# Mutating a minibinder against a bacterial TetR-type protein

The target is a bacterial protein containing a TetR-type helix-turn-helix domain. Its site is almost entirely helical, with exposed leucines, methionines and phenylalanines interspersed with polar and charged side chains.

Target sequence: MKMFEKKAATRRSLINAAVTLFSDTGFDKTTMKQIARAGGVGDATVYKYFANKELILLAYFEQCAQDSIDQALASSDFSDFNLHEKMQLLIDLYIETLISEREFVLFCVDKFSNSPLFLLQDALKVQLLFRKVMFDFLSAAEDSGEIPEVPFKGPIANLLAEYVFAVLFFWCKDDSEEFSDTSQMLDLSLGIIVLLLQSGLLNKITEFGGFMFKAQLFNLMTNKSGLMSLLQSSKAGFAGLKL

The binder has 73 residues and three helices.

Starting binder sequence: MSMYLRALAALWLDQVEGDPNATPEERERARREIRRQLERYLEELEEMARAGNFDPIDYAIVRAILRLDDELS

The predicted pose of the binder on its target:
């Protein structure tokens, strides 16, 4: 539909205009009114796309993620890539897309560290894009016989999506020449991930623990003190990880 | 449990315990926003499940939090 295409094009124009203004004028000095004018929409109209300028920061990451996914899938011979190669290409393309605005990306990462609530919903959008594509990569690898059937494939796909952000965070702190430390970390860690999936070790671990886990999951759903204990433990782990 | 749900659950727990530095209006606004994001995430989990991409862990936990939130309201 042309109306949906026009809305998507306007959203992209606003994101790009905002990133240019943030880079040239500074985030704090840039107003939503300036972004609207630079993006070619009325002052009130910009708020139909973004409630505030902080949300545009995450929209940039979402746009880059979608562009990187689209570029990976459009690569000739991509269907012939094994699982390692598919994940490597996707993550390399995402970093490549972000590297052109690296100074802006570093600013965003620093700002995200201090404001979790209003950013969480839009961070979910980016997470879900990678989760869906990782699920599809796992499915293709299963179908070709490259890996055995993946137990808990949804949660595993989500862990792979979170792994993308771990690599991105590592890249943001990388001061090696041409980011060679990131390249080595990515290749080595993907090698380990793929070996675990190929070996059937994950299948044996989950077979052994899966019966016990299901019983505990039911207790969690019906036992308030068990839920509260789990959430308290999870909160401690969260405090050591920032996006 | 996904990082997104960990973050939301941590904020939900903080709200259950009460932030002594927040006004009643600020606390109620935060509670509504946290609940809205949990409900949105449940919808996403259900949509992904229809496509075969089910997360039984997050699904169970989100539903349990929402049920407990109802009891506390």
């Amino acid at each position: 539909m042309k109306m949906f295409e026009k809305k998507a094009a306007t959203r992209r124009s606003l994101i790009n205009a905002a990133v240019t203004l943030f880079s040239d004028t500074g985030f704090d000095k840039t107003t939503m009114k300036q972004i609207a004018r630079a993006g070619g929409v009325g002052d009130a109209t910009v708020y139909k796309y973004f409630a505030n300028k902080e949300l545009i920061l995450l929209a940039y990451f979402e746009q880059c993620a979608q562009d990187s996914i689209d570029q990976a899938l459009a690569s000739s011979d991509f269907s012939d890539f094994n699982l390692h190669e598919k994940m490597q290409l996707l993550i390399d393309l995402y970093i490549e897309t972000l590297i052109s605005e690296r100074e802006f990306v570093l600013f965003c990462v620093d700002k995200f560290s201090n404001s979790p609530l209003f950013l969480l919903q839009d961070a979910l959008k980016v997470q879900l894009l990678f989760r869906k594509v990782m699920f599809d990569f796992l499915s293709a690898a299963e179908d070709s016989g490259e890996i055995p059937e993946v137990p808990f494939k949804g949660p595993i796909a989500n862990l792979l999506a979170e792994y993308v952000f771990a690599v991105l965070f590592f890249w943001c702190k990388d001061d090696s020449e041409e980011f060679s430390d990131t390249s080595q970390m990515l290749d080595l860690s993907l090698g380990i991930i793929v070996l675990l999936l190929q070996s059937g070790l994950l299948n044996k671990i989950t077979e052994f623990g899966g019966f016990m886990f299901k019983a505990q999951l039911f207790n969690l759903m019906t036992n308030k003190s068990g839920l509260m204990s789990l959430l308290q433990s999870s909160k401690a782990g969260f405090a050591g990880l920032k996006l | 449990m996904s990082m997104y749900l960990r973050a939301l659950a941590a904020l939900w727990l903080d709200q259950v315990e009460g932030d002594p530095n927040a006004t009643p209006e600020e606390r109620e606004r935060a509670r509504r926003e946290i609940r809205r994001q949990l409900e949105r995430y449940l919808e996403e989990l259900e949509e992904m499940a229809r496509a075969g991409n089910f997360d039984p862990i997050d699904y169970a936990i989100v539903r349990a939090i929402l049920r407990l939130d109802d009891e506390l309201s």

All structures here are modeled, and every effect on binding is a prediction, not a measurement. Each variant is built on, and compared with, the incumbent, the best design at that point. Mutated residues always belong to the binder.

## Variant 1: methionine in place of Ala30

Predicted affinity is essentially unchanged with methionine in place of Ala30. The alanine, in helix 2, has no stable target contact, whereas methionine reaches target Leu117. Binder Leu11 and Glu33 already cover that leucine, so another contact may add little. The starting design remains the incumbent.

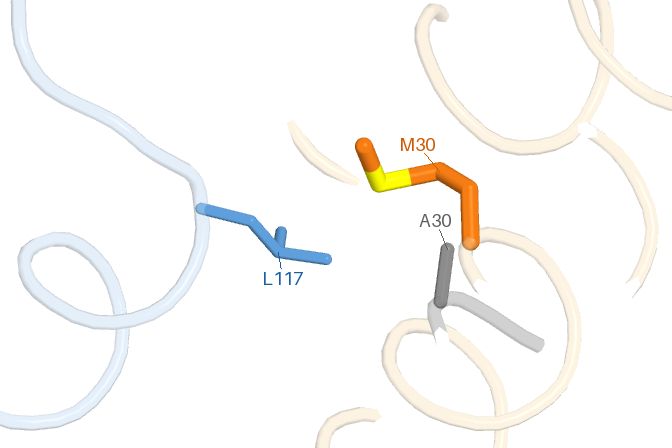
Methionine in place of Ala30 beside target Leu117, with the old side chain gray, the new one orange and target residues blue. Here and below, any dashes link polar atoms that lie close in one sampled model; some don't hold up in repeat predictions, and the text doesn't count them.

## Variant 2: glycine in place of Tyr4, isoleucine in place of Gly52

With glycine in place of Tyr4 and isoleucine in place of Gly52, predicted affinity decreases sharply. In the incumbent, Tyr4 of helix 1 lies against target Leu120 and Leu124, while Gly52, in a loop, grazes target Phe135. The variant cannot be placed reliably on the target. Losing the aromatic ring or restricting the loop could each be responsible, and both mutations are dropped.

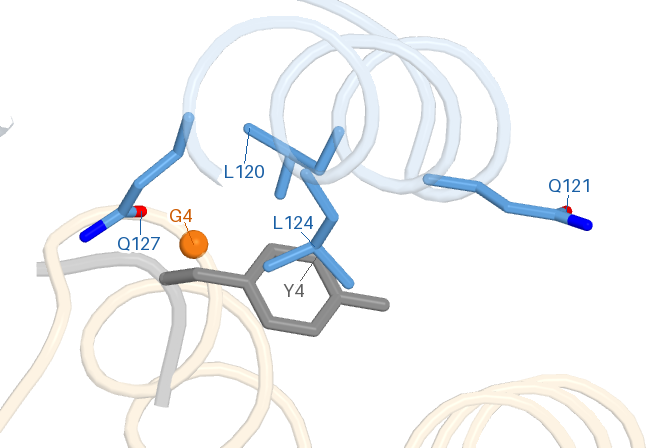
Glycine in place of Tyr4, with target Leu120, Gln121, Leu124 and Gln127.

## Variant 3: tyrosine in place of Phe54

Tyrosine in place of Phe54 leaves predicted affinity about level. Either ring at this loop position only skims target Gly154 and Pro155, so the added hydroxyl probably has little to engage. New contacts elsewhere, with target Leu241 and Leu243, bring no evident benefit. The incumbent stands.

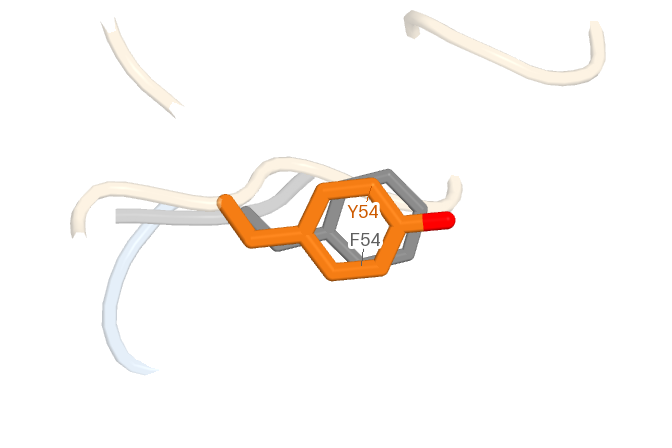
Tyrosine in place of Phe54, with no target residue near enough to be drawn.

## Variant 4: glutamine in place of Ala7

The variant with glutamine in place of Ala7 is expected to bind about as well as the incumbent. Both side chains sit in helix 1 against target Leu120 and Phe238. Binder Met3 gains contact with target Phe238 while binder Leu11 loses target Leu117, possibly an even trade. The mutation is not retained here.

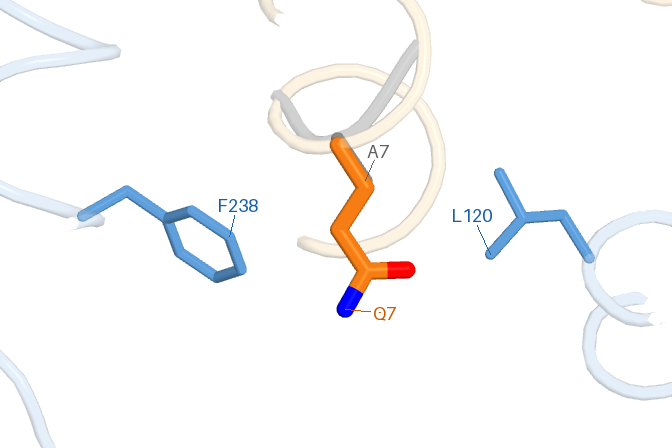
Glutamine in place of Ala7, with target Leu120 and Phe238.

## Variant 5: aspartate in place of Asn53

Predicted affinity increases with aspartate in place of Asn53. This loop residue keeps its contact with target Phe135 and adds a salt bridge to target Arg131, which already pairs with binder Asp55. Aspartate has nearly the shape of asparagine, so the gain plausibly comes from adding charge without disturbing the fit. Binder Met3 also picks up target Phe238. This variant becomes the incumbent.

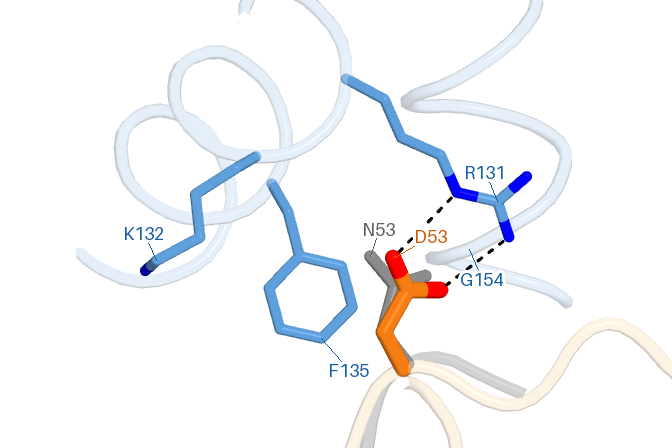
Aspartate in place of Asn53, with target Arg131, Lys132, Phe135 and Gly154.

## Variant 6: lysine in place of Glu71

Lysine in place of Glu71 makes no appreciable difference to predicted affinity. The glutamate, near the end of helix 3, forms a salt bridge with target Lys224, whereas lysine finds no lasting partner. Ion pairs exposed to water often contribute little, which may apply here. Glu71 stays.

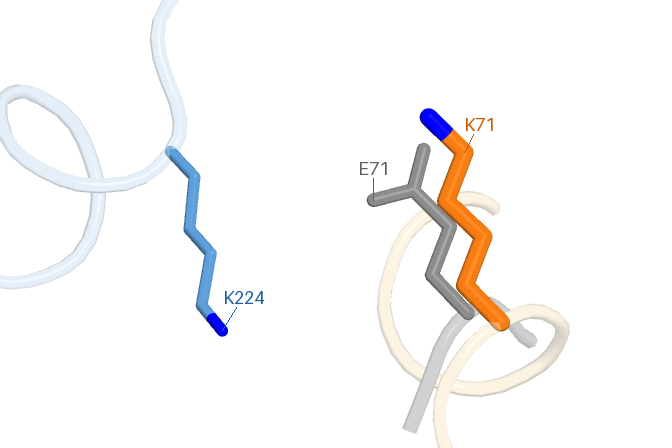
Lysine in place of Glu71, with target Lys224.

## Variant 7: glutamine in place of Ala7

Glutamine in place of Ala7, now alongside Asp53, is expected to give a stronger binder. Position 7 still touches target Leu120 and Phe238, and binder Arg6 loses its contact with the latter. The longer side chain may cover these residues more fully, but the contacts do not explain why it helps now and was neutral in variant 4. Gln7 joins Asp53 in the incumbent.

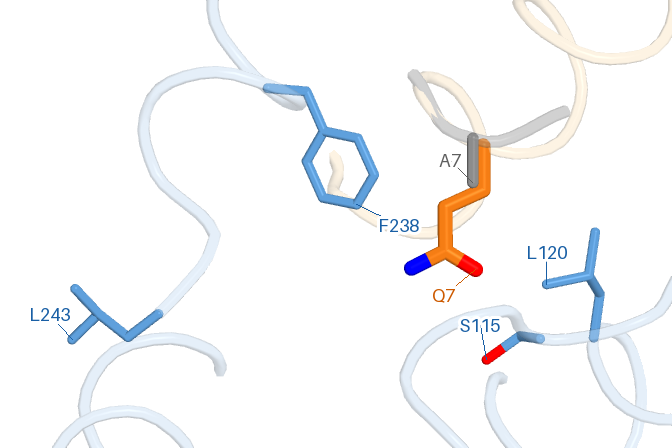
Glutamine in place of Ala7, with target Ser115, Leu120, Phe238 and Leu243.

## Variant 8: aspartate in place of Met48, isoleucine in place of Ala64

Combining aspartate in place of Met48 with isoleucine in place of Ala64 gives what is expected to be a much weaker binder. In the incumbent, Met48 of helix 2 rests on target Arg131, and Ala64 of helix 3 meets target Leu227. The variant's binding mode is uncertain. Aspartate removes a long nonpolar surface and isoleucine may crowd a tight spot, but their effects cannot be separated. Neither is kept.

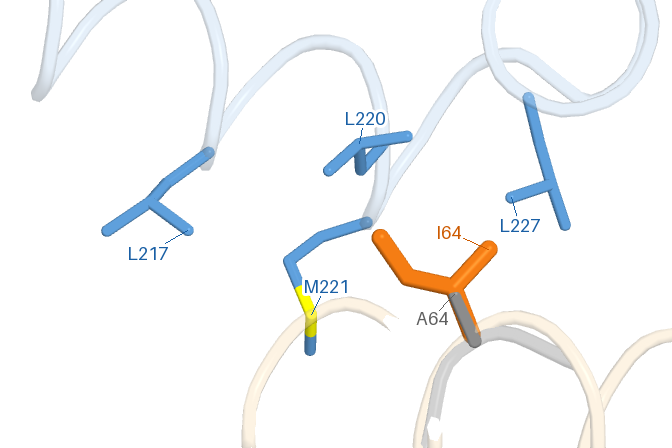
Isoleucine in place of Ala64, with the variant overlaid on the earlier design's pose beside target Leu217, Leu220, Met221 and Leu227.

## Variant 9: glutamine in place of Leu11

Glutamine in place of Leu11 causes a large decrease in predicted affinity. This helix 1 position still touches target Leu117, but a polar amide is probably a poor substitute in a leucine-to-leucine contact. The hydrogen bond from binder Arg36 to target Gln121 also disappears. Leu11 is retained.

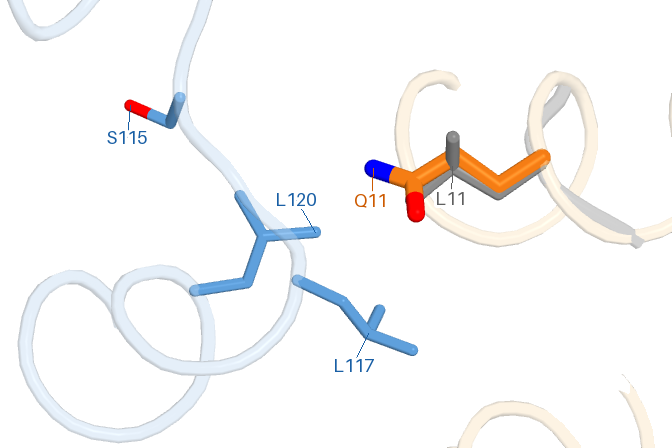
Glutamine in place of Leu11, with target Ser115, Leu117 and Leu120.

## Variant 10: asparagine in place of Gln37, tyrosine in place of Phe54

Predicted affinity decreases with asparagine in place of Gln37 and tyrosine in place of Phe54. Gln37, in helix 2, hydrogen-bonds to the backbone of target Leu117 and lies against target Gln121. Asparagine, one carbon shorter, loses the bond and only brushes target Leu120 and Gln121. Tyr54 remains marginal and was neutral alone in variant 3, which suggests, without proving, that the cost lies at position 37. The incumbent is unchanged.

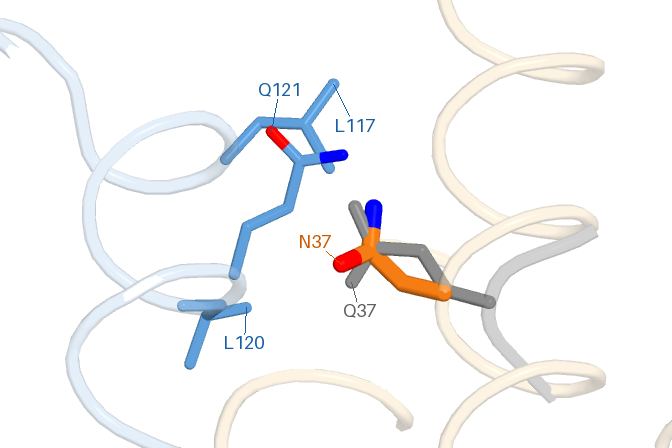
Asparagine in place of Gln37, with target Leu117, Leu120 and Gln121.

## Variant 11: threonine in place of Asp53, tyrosine in place of Leu68

Threonine in place of Asp53, together with tyrosine in place of Leu68, is expected to make a far weaker binder. No dependable model of the complex emerges. Threonine lacks the charge that pairs with target Arg131, and tyrosine may be too bulky where Leu68 of helix 3 nestles among target Lys224, Leu227 and Met228. Either could contribute, and both are discarded.

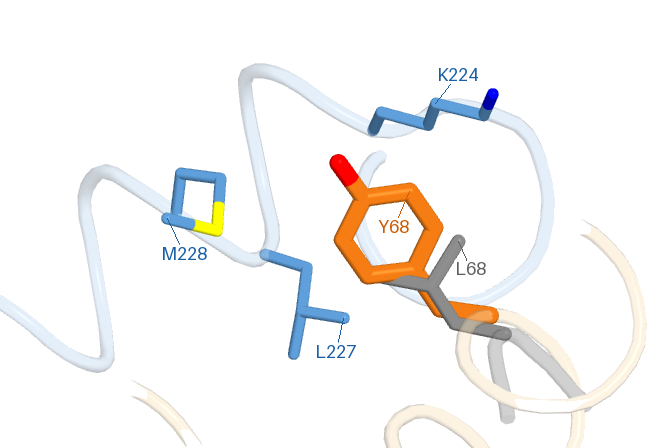
Tyrosine in place of Leu68, with target Lys224, Leu227 and Met228.

## Variant 12: tryptophan in place of Ala51, tyrosine in place of Phe54

With tryptophan in place of Ala51 and tyrosine in place of Phe54, predicted affinity increases. Ala51, at the end of helix 2, has no persistent target contact, but tryptophan reaches target Lys132, whose long, positively charged side chain suits an aromatic face. Tyr54 only grazes target Arg131, Gly154 and Pro155. The new contact is a plausible cause, although Trp51 is never tested alone. Both mutations enter the incumbent.

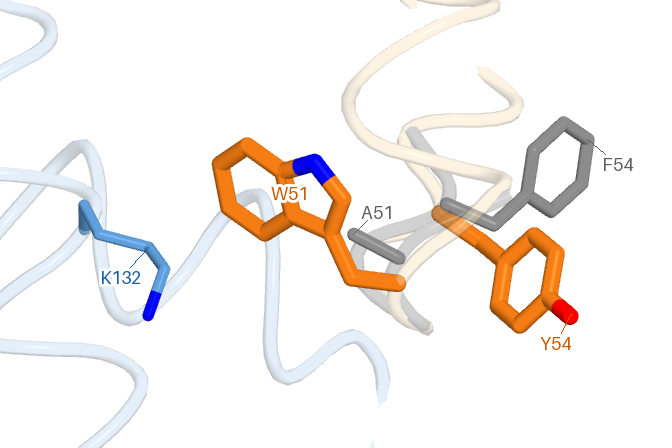
Tryptophan in place of Ala51 and tyrosine in place of Phe54, with target Lys132.

## Variant 13: valine in place of Gln37

A weaker binder is expected from valine in place of Gln37. Valine touches target Leu117 and Gln121 but cannot make glutamine's hydrogen bond to the target backbone, and binder Arg36 loses its bond to target Gln121. Nonpolar contact apparently does not compensate, so Gln37 stays.

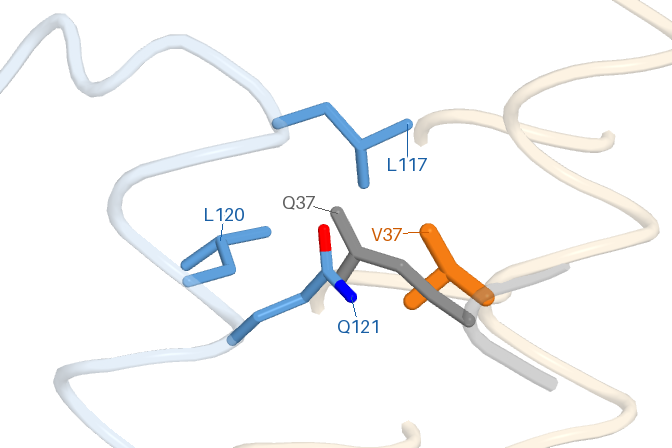
Valine in place of Gln37, with target Leu117, Leu120 and Gln121.

## Variant 14: glutamate in place of Gln37, aspartate in place of Glu44

Predicted affinity decreases steeply with glutamate in place of Gln37 and aspartate in place of Glu44. Glutamate hydrogen-bonds to target Gln121 but loses the backbone bond to target Leu117, perhaps because it lacks an amide donor. Binder Glu33 and Ile34 also lose contact with that leucine. Asp44, in helix 2, still touches target Leu128. The loss cannot be assigned to either mutation, and neither is adopted.

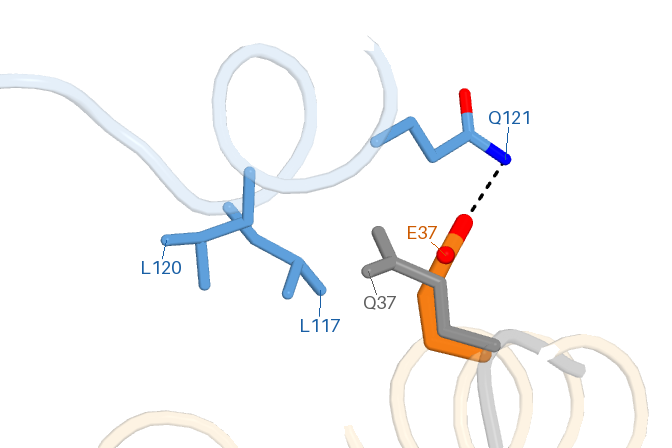
Glutamate in place of Gln37, with target Leu117, Leu120 and Gln121.

## Variant 15: glutamate in place of Asp55

Glutamate in place of Asp55 is expected to yield a markedly weaker binder. Both acids form a salt bridge with target Arg131 and touch target Pro155, while binder Met48 loses target Leu128. These contacts hardly account for so large an effect, though the extra carbon may strain the loop leading into helix 3. Asp55 is kept.

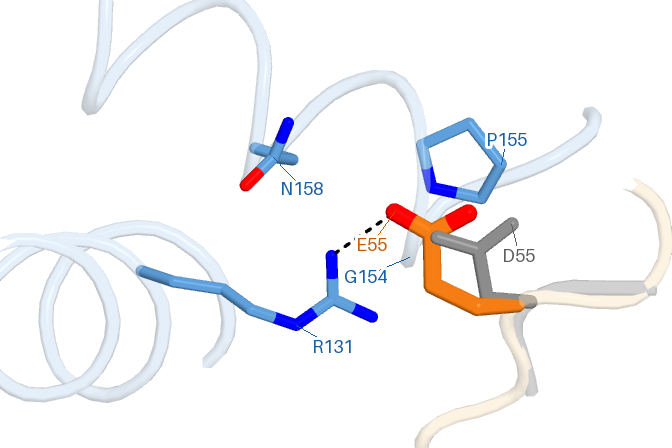
Glutamate in place of Asp55, with target Arg131, Gly154, Pro155 and Asn158.

## Variant 16: glutamate in place of Ala10, leucine in place of Ala60

Glutamate in place of Ala10 plus leucine in place of Ala60 decreases predicted affinity. Glu10, in helix 1, touches target Lys235 as alanine does, without forming a salt bridge. In helix 3, Ala60 scarcely reaches target Met221, whereas leucine presses against it and target Leu217. Binder Met3 loses target Phe238. The added bulk may shift the fit, but the cause is unresolved, and both alanines remain.

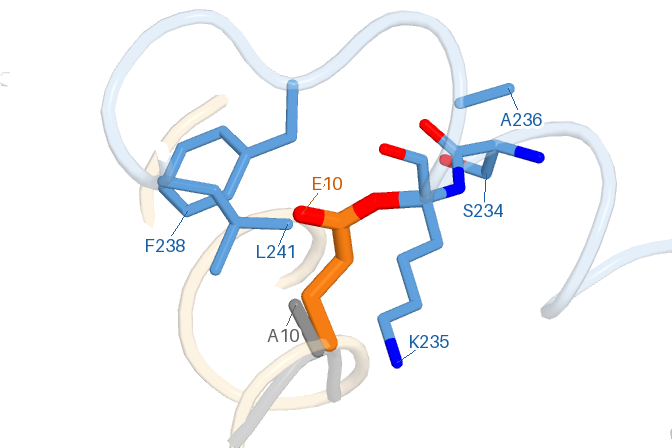
Glutamate in place of Ala10, with target Ser234, Lys235, Ala236, Phe238 and Leu241.

## The resulting design

The best design is variant 12, carrying Gln7, Trp51, Asp53 and Tyr54. Its interface is modeled with confidence, and it is expected to be a much stronger binder than the starting design.

Final binder sequence: MSMYLRQLAALWLDQVEGDPNATPEERERARREIRRQLERYLEELEEMARWGDYDPIDYAIVRAILRLDDELS

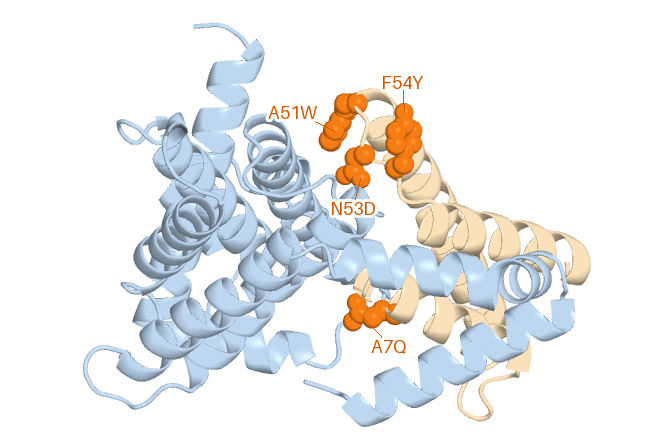
The final complex, with the target pale blue, the binder pale orange and side chains that differ from the start as orange spheres.

## What the predictions favor at this site

Around target Leu117, Leu120 and Leu124, the predictions favor a nonpolar leucine at binder position 11 and glutamine at 37, whose amide reaches the target backbone. Every replacement of Gln37 loses that bond, and each such variant has lower predicted affinity. Gln7 helps in the presence of Asp53, and Tyr4 appears worth keeping, although it is only changed in a pair.

At target Arg131, the predictions favor short acidic side chains at binder positions 53 and 55. Nearby, Trp51 against target Lys132 is favored in combination with Tyr54. Binder Trp12, Leu13, Ala64, Ile65 and Leu68 supply nonpolar contact with target Leu227, Met228 and Leu231, though none is tested individually. Binder positions 30, 54 and 71 tolerate the substitutions tried.

The models argue against a polar residue at 11, a longer acid at 55, and losing the amide's reach at 37. More tentatively, since the evidence comes from paired mutations, they discourage added bulk at 60, 64 and 68.